Designing an antibody Fv against a DinI-like protein

This site on a DinI-like family protein from Enterobacterales sets hydrophobic side chains beside a run of acidic ones. The chemical problem is to cover both, since nonpolar groups gain from being hidden from water while carboxylates pay for it unless given a partner.

Target sequence: MLNIDIKFTERDIQGMPKGSMSALEKEIIKKIGIRYSDMILRVRKSSSQGINISGVKGEEKKQVMKAIEKIWEDDSWLPL

Starting Fv: VH: QVQLKESGPGLVAPSQSLSITCTVSGFSLELYFVNWVRQPPEKGLEWLGMIGPSGTTTYNSALKSRLSITKDNSKSQVFLKMNSLQTDDTARYYCAMKLMTTPFDYWGQGTLVTVSA VL: NIMMTQSPSSLAVSAGEKVTMSCKSSQSLFSSNSGRNRLAWYQQKPGQSPKLLIYWASTRYSGVPDRFTGSGSGTDFTLTINSVQTEDLAVYYCHQYYDGHTFGGGTKLEIK

Structure prediction before any mutation:
Amino acid sequence: MLNIDIKFTERDIQGMPKGSMSALEKEIIKKIGIRYSDMILRVRKSSSQGINISGVKGEEKKQVMKAIEKIWEDDSWLPL
Amino acid sequence: QVQLKESGPGLVAPSQSLSITCTVSGFSLELYFVNWVRQPPEKGLEWLGMIGPSGTTTYNSALKSRLSITKDNSKSQVFLKMNSLQTDDTARYYCAMKLMTTPFDYWGQGTLVTVSA
Amino acid sequence: NIMMTQSPSSLAVSAGEKVTMSCKSSQSLFSSNSGRNRLAWYQQKPGQSPKLLIYWASTRYSGVPDRFTGSGSGTDFTLTINSVQTEDLAVYYCHQYYDGHTFGGGTKLEIK
């Protein structure tokens, strides 16, 4: 079962359009959740930033990370 | 507070290799892209390449054969290597961060590299 | 490769005047998928690193004064400074991030 936990600091959030964390959550479900229908996803504010991917390993974990990276590069999902 | 700081050799002889380190604080290299940009004296900006959260790299096609970008997430460091330096590679070399879809919103102060015999 | 052309290469104005500068790309920077132009503007003051002013062609970055306005679409873009201040002395660069990254040659702004 794929688990993705993404943490942003308050400073990170201030650098994003309002509503970006909710929009990111929806985009990850849309792009990654199709392949991992029982995925657990958390996109949250924290005192430290980071990303943790568990429940998959090796090449599969690498491919999940690359899929998230492509979402990072795409601006179509960000709020106006 | 976000800071990027470039550290490089200063002076390099022609035909040798350049190595520059970008040390990042306040950002996770697993969330952000790091870009390398150079600026020759009195001239404009030239993008060299980038490394993403997953370690995927992309390079300026004109310079690709001479460039290598790597990183060490645990040390919060990104490394630029450029081979076969010539005098026209003299420039200030910057690292710049990209948060998701905004373009380069954080820049280091840059480090001057002079290629001279 | 997307080529970026800025004009003029330099200009001088008095404080309080309006300034416009042009940036043209060799191909469209409009993403039909996102509805956005992937064009940014940077300010580089003497001895400093570039600072982001505008992205998505017309969206002002956080903390950038209202006098800076980006406009245009497709291949033609404009940066306008509505009432130039003395601290606006800088070189201004446009930047395409549609496919790879290319900067324009810059427009140097001087204050008379």
């Amino acid at each position: 079962m794929l688990n993705i936990d993404i943490k942003f600091t308050e400073r990170d959030i201030q650098g994003m359009p309002k509503g970006s964390m909710s929009a990111l959550e929806k985009e990850i479900i849309k792009k990654i959740g199709i392949r991992y229908s029982d995925m657990i996803l958390r996109v949250r504010k924290s005192s430290s930033q980071g990303i943790n991917i568990s429940g998959v390993k090796g090449e599969e974990k690498k491919q999940v990370m690359k899929a998230i990276e492509k979402i990072w590069e795409d601006d179509s999902w960000l709020p106006l | 507070q976000v800071q990027l700081k470039e550290s490089g050799p200063g002076l390099v002889a022609p035909s040798q290799s350049l190595s520059i380190t970008c040390t990042v604080s306040g950002f996770s290299l697993e969330l952000y892209f790091v870009n390398w940009v150079r600026q020759p004296p009195e001239k404009g900006l030239e993008w060299l390449g980038m490394i993403g959260p997953s370690g995927t790299t992309t390079y300026n096609s004109a310079l690709k054969s001479r460039l290598s970008i790597t990183k060490d997430n645990s040390k919060s460091q990104v490394f630029l290597k450029m081979n076969s330096l010539q005098t026209d590679d003299t420039a200030r070399y910057y690292c710049a961060m990209k948060l998701m879809t905004t373009p380069f919103d954080y820049w280091g102060q840059g480090t001057l590299v002079t290629v001279s015999a | 490769n997307i080529m970026m052309t800025q004009s003029p290469s330099s200009l001088a104005v008095s404080a309080g005047e309006k300034v416009t500068m042009s940036c043209k790309s060799s191909q469209s920077l409009f993403s039909s998928n996102s509805g956005r132009n992937r064009l940014a503007w940077y300010q580089q003051k003497p001895g400093q690193s570039p600072k982001l002013l505008i992205y998505w062609a017309s969206t002002r970055y956080s903390g950038v004064p209202d006098r800076f306005t980006g406009s245009g679409s497709g291949t033609d873009f404009t940066l306008t400074i509505n009432s130039v201040q003395t601290e606006d002395l800088a070189v201004y660069y446009c930047h395409q991030y549609y496919d790879g990254h290319t900067f324009g040659g810059g427009t140097k702004l001087e204050i008379k």

The structures and the changes in binding described here are computed predictions, not measurements. Binder residues are marked HC (heavy chain) or LC (light chain), and unmarked residues belong to the target. Numbering is sequential along each chain. Each trial is compared with the parent, the best design so far.

1. The predicted affinity of the HC L31E/F33Y variant, set against the parent, comes out far behind. In the parent's CDR-H1, HC Leu31 nestles against Phe8, Gln49, Gly50 and Ile51, while HC Phe33 lies along Glu69, Trp72 and Glu73. The variant cannot be placed reliably on the target, and this trial alone cannot divide the blame.

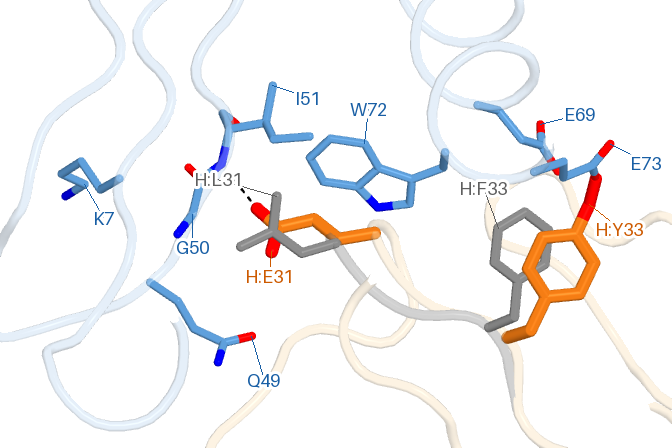
HC L31E/F33Y near Gln49, Ile51, Glu69 and Trp72, with old side chains gray, new ones orange and target residues blue. Here and below, any dashes link polar atoms that lie close in one sampled model; some don't hold up in repeat predictions, and the text doesn't count them.

2. In the model, HC F33R/LC S34Y seems to hurt binding badly. HC Arg33 forms a salt bridge with Glu73 but gives up the ring's contacts with Glu69 and Trp72. In CDR-L1, LC Tyr34 still touches Ser76 but loses the serine's hydrogen bond to Asp75. Either loss may outweigh the new charge pair.

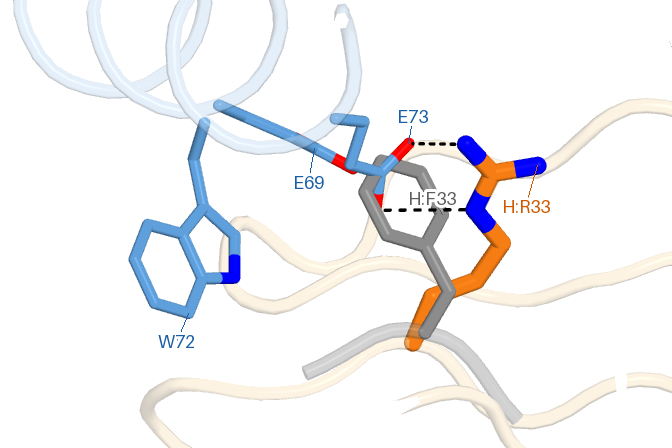
HC F33R beside Glu69, Trp72 and Glu73.

3. Carrying HC T101R, the binder forms a predicted interaction that roughly matches the parent's. In CDR-H3, HC Thr101 rests against Asp74 and Asp75. The arginine contacts Glu73 and Asp75 and adds hydrogen bonds to the backbone of Trp72 and Glu73. Meanwhile HC Met100 loses Phe8, which may offset the gain.

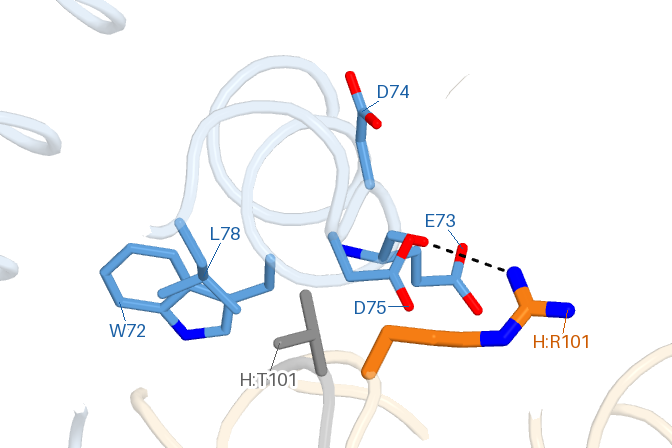
HC T101R with Trp72, Glu73, Asp74 and Asp75.

4. The computed affinity of LC R38E falls behind the parent's. LC Arg38, in CDR-L1, forms a salt bridge with Asp75, and glutamate puts a negative charge near that same carboxylate. Exchanging attraction for repulsion is the likely cost.

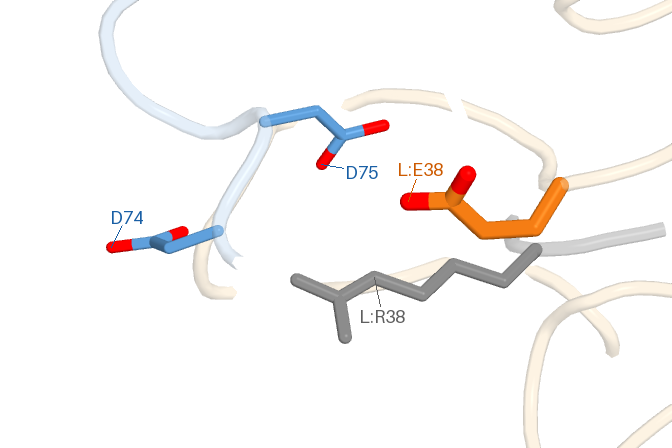
LC R38E near Asp74 and Asp75.

5. HC S28H appears to weaken modelled binding sharply. HC Ser28, in CDR-H1, hydrogen-bonds to Gln49 through its backbone. Histidine keeps touching Gln49 but loses that bond, and contacts with Met65 and Met16 disappear elsewhere. The larger side chain may shift the loop, which would explain how a substitution breaks a backbone bond.

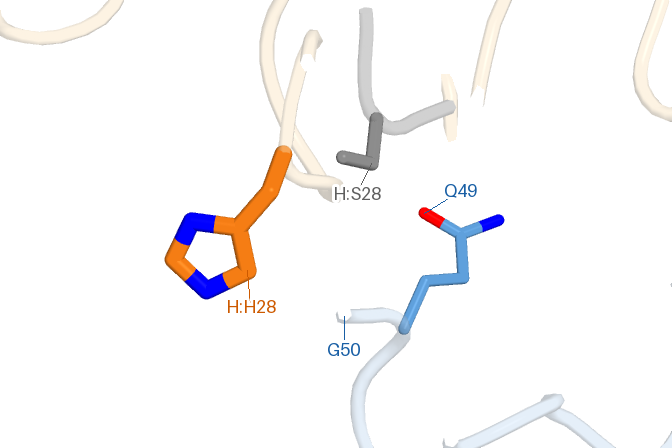
HC S28H beside Gln49 and Gly50.

6. With HC F27W/LC R38I, the binder is expected to hold the target far more weakly than the parent does. HC Phe27, in CDR-H1, only grazes Arg11 and Gln49, and tryptophan adds bulk there. LC Ile38 has no charge to pair with Asp75. No dependable binding geometry emerges, so the share of each substitution is unknown.

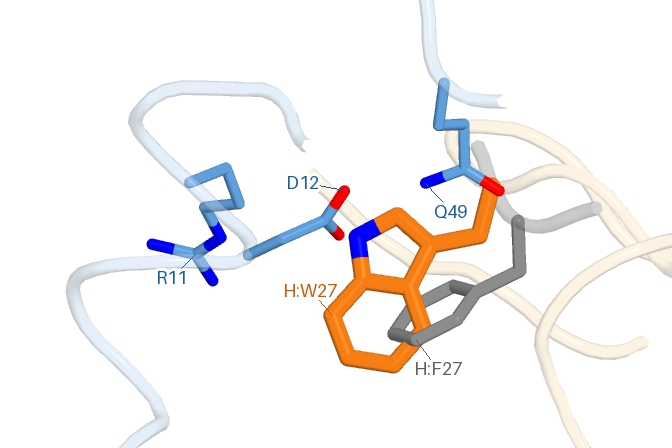
HC F27W near Arg11, Asp12 and Gln49.

7. The predicted affinity of HC L31E alone comes out far below the parent's. Again the complex has no trustworthy arrangement. The leucine sits against nonpolar Phe8 and Ile51, where a carboxylate would probably shed water without finding a partner. This substitution could account for trial 1, leaving the effect of HC F33Y unresolved.

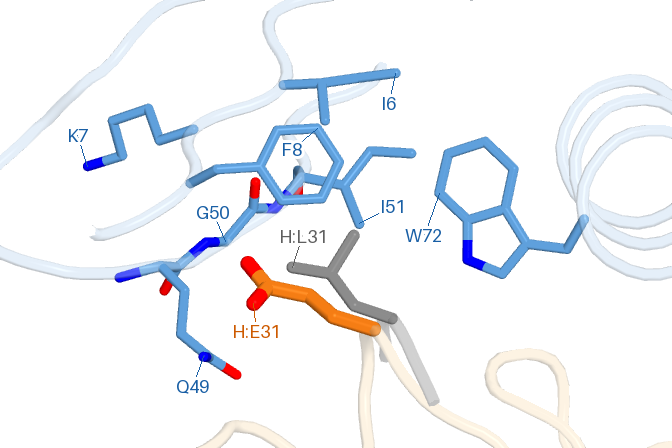
HC L31E, laid onto the parent's pose, among Phe8, Gln49, Gly50, Ile51 and Trp72.

8. HC S54A seems to help predicted binding. In CDR-H2, HC Ser54 touches Met65 and Lys66 and hydrogen-bonds to Glu69 through both backbone and hydroxyl. Alanine keeps the backbone bond and fits against Met65, Lys66 and Glu69. Perhaps the hydroxyl's bond does not repay the cost of taking it out of water. This variant becomes the parent.

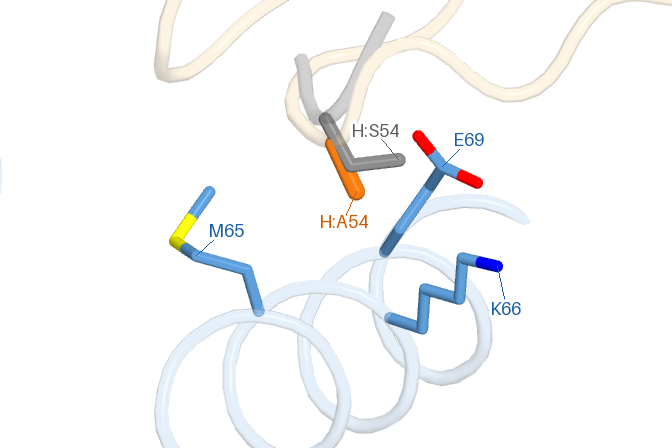
HC S54A against Met65, Lys66 and Glu69.

9. Carrying HC T102L, the binder engages the target about as strongly as the parent in the model. HC Thr102, in CDR-H3, makes no lasting contact with the target, and leucine merely brushes Gly15, probably burying too little surface to matter. The substitution is not kept.

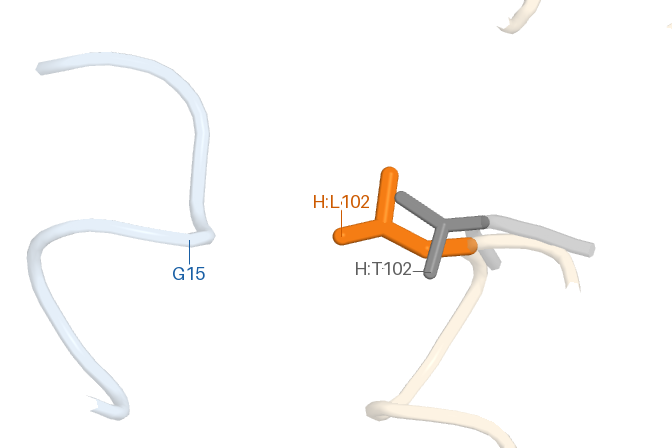
HC T102L near Gly15.

10. The computed affinity of HC M100F/T101R, set against the parent, comes out ahead. HC Met100 contacts Phe8, Met16 and Trp77. Phenylalanine gives up Phe8 but adds Leu24, Trp72 and Leu78, apparently filling this hydrophobic pocket more fully. HC Arg101 repeats its hydrogen bonds from trial 3, and both it and HC Lys98 form salt bridges with Glu73. The arginine's earlier neutral result points toward the phenylalanine, though the two may cooperate. Both are carried forward.

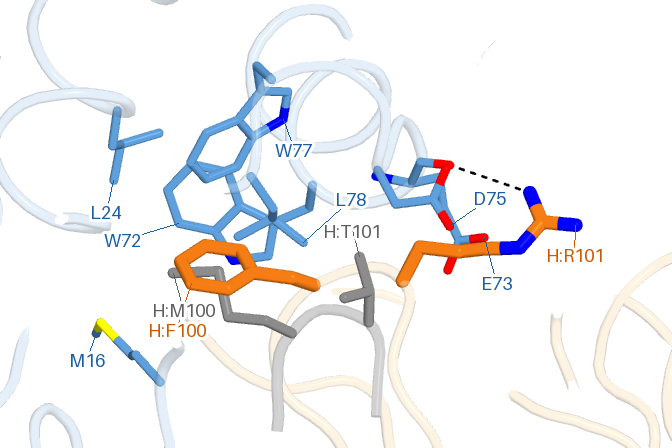
HC M100F/T101R with Met16, Leu24, Trp72, Glu73, Trp77 and Leu78.

11. HC G52L looks very damaging to predicted binding. HC Gly52, in CDR-H2, scarcely reaches Glu69. Leucine presses against Glu69 and Glu73, but HC Phe33 loses Glu69 and HC Lys98 loses its salt bridge. The added bulk seems to crowd out its neighbours' interactions.

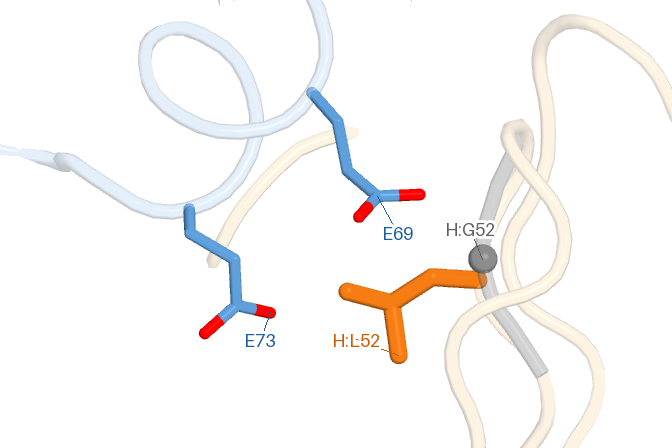
HC G52L beside Glu69 and Glu73.

12. With HC F100E, the modelled interaction is far weaker than the parent's. Glutamate retains Trp72 and Leu78 but loses Met16, Leu24 and Trp77, while HC Lys98 and HC Arg101 lose bonds to Glu73. As in trial 7, a charge among nonpolar side chains is the probable fault.

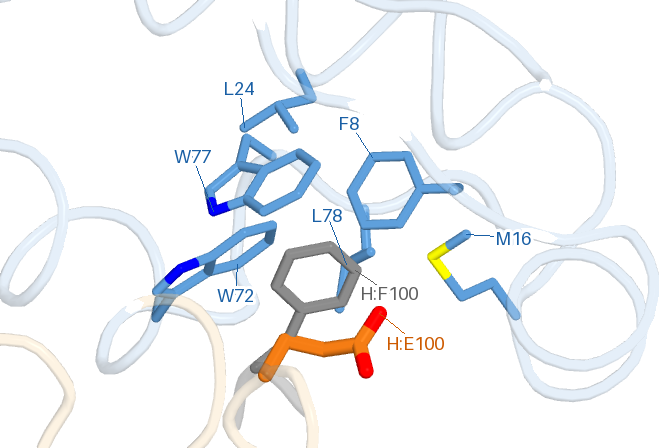
HC F100E among Phe8, Met16, Leu24, Trp72, Trp77 and Leu78.

13. The expected affinity of HC T102L/LC N33Y exceeds the parent's. In CDR-L1, LC Asn33 only skims Asp74 and Ser76, whereas tyrosine lies against them and hydrogen-bonds to both. HC Leu102 firms up a marginal contact with Leu78, and HC Phe100 picks up Phe8. Trial 9 hints that the tyrosine matters more, but the leucine now has a different partner, so neither earns sole credit. Both join the parent.

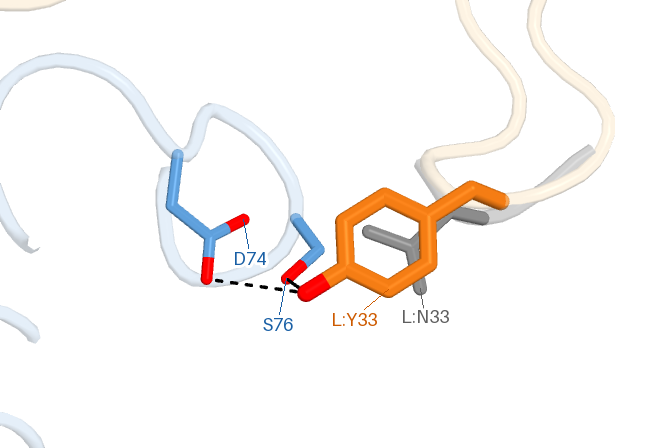
LC N33Y beside Asp74 and Ser76.

14. HC R101F/LC R36K seems neutral for computed binding. HC Phe101 loses the arginine's polar bonds to Glu73 but keeps the backbone bond to Trp72 and the contacts with Glu73 and Asp75. In CDR-L1, LC Lys36 hydrogen-bonds to the backbone of Asp75 and Leu78 just as arginine does, suggesting that either cation serves. The parent stays.

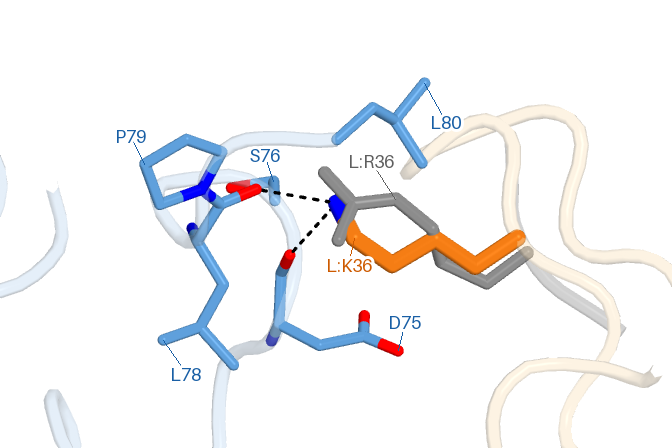
LC R36K near Asp75, Leu78 and Leu80.

15. Carrying HC R101L, the binder is predicted to bind about as well as the parent. Leucine also preserves the backbone bond to Trp72, and it lies along Glu73, Asp74 and Asp75. The arginine's salt bridge thus appears dispensable, perhaps because water competes for it, but the parent is unchanged.

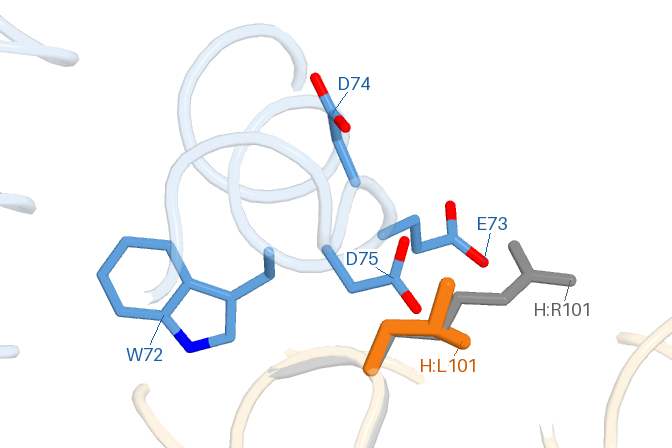
HC R101L with Trp72, Glu73, Asp74 and Asp75.

16. The modelled affinity of HC L99I comes out even with the parent's. In CDR-H3, either isomer contacts Phe8 and Trp72, so the position seems tolerant of different branching. HC Phe100 loses Phe8 at no evident cost. The leucine stays.

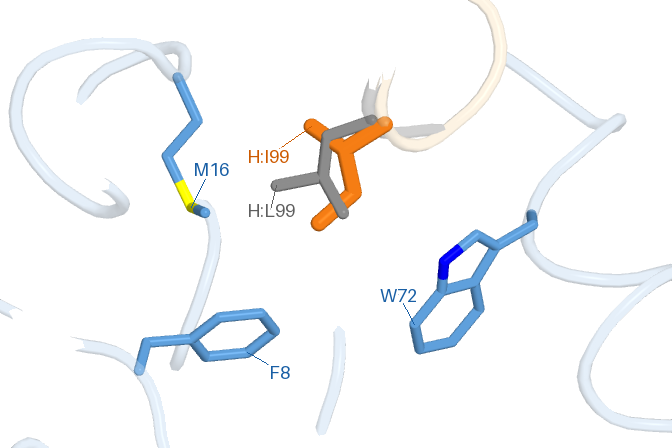
HC L99I near Phe8, Met16 and Trp72.

17. HC P53Y/LC S34T appears to reduce predicted binding greatly. HC Pro53, in CDR-H2, rests on Glu69, while tyrosine reaches Ile51, Met65 and Ile68 and bonds to Glu69 through its backbone. LC Thr34 keeps the serine's contacts, but LC Tyr33 loses its hold on Asp74. The contacts do not fully explain so large a drop, and losing proline's rigidity may contribute. Neither substitution is kept.

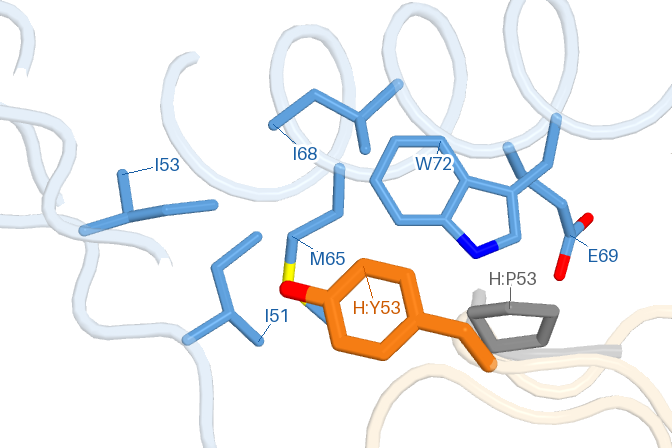
HC P53Y among Ile51, Met65, Ile68 and Glu69.

The best design is the one from trial 13, carrying HC S54A/M100F/T101R/T102L and LC N33Y. It is predicted to bind far better than the starting Fv, with a confidently modelled interface.

Final Fv: VH: QVQLKESGPGLVAPSQSLSITCTVSGFSLELYFVNWVRQPPEKGLEWLGMIGPAGTTTYNSALKSRLSITKDNSKSQVFLKMNSLQTDDTARYYCAMKLFRLPFDYWGQGTLVTVSA VL: NIMMTQSPSSLAVSAGEKVTMSCKSSQSLFSSYSGRNRLAWYQQKPGQSPKLLIYWASTRYSGVPDRFTGSGSGTDFTLTINSVQTEDLAVYYCHQYYDGHTFGGGTKLEIK

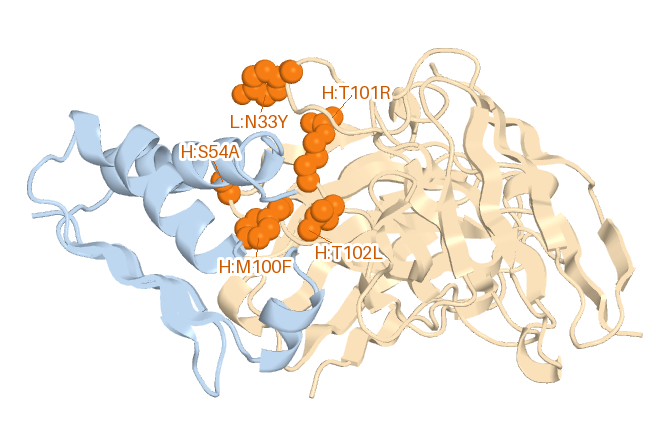
The final complex, with the target pale blue, the binder pale orange and the side chains that differ from the start as orange spheres.

For this target, the predictions favor a hydrophobic centre: leucine at HC 31 against Phe8 and Ile51, leucine or isoleucine at HC 99, and phenylalanine at HC 100 among Met16, Leu24, Trp72, Trp77 and Leu78. In the best design, HC Phe33 and HC Leu102 extend this surface, though their separate value is uncertain.

Around Asp74, Asp75 and Ser76, the predictions favor hydrogen-bond donors and positive charge. The clearest case is LC Arg38, accompanied by LC Tyr33, LC Ser34 and arginine or lysine at LC 36. HC 101 accepts arginine, leucine or phenylalanine, each keeping the backbone bond to Trp72. Small residues suit HC 28, 52 and 54, as serine, glycine and alanine respectively.

The changes to avoid are negative charge at HC 31, HC 100 or LC 38, and added bulk at HC 28 or HC 52. Replacing HC Phe33 or HC Pro53 also calls for caution, although that evidence comes only from paired substitutions.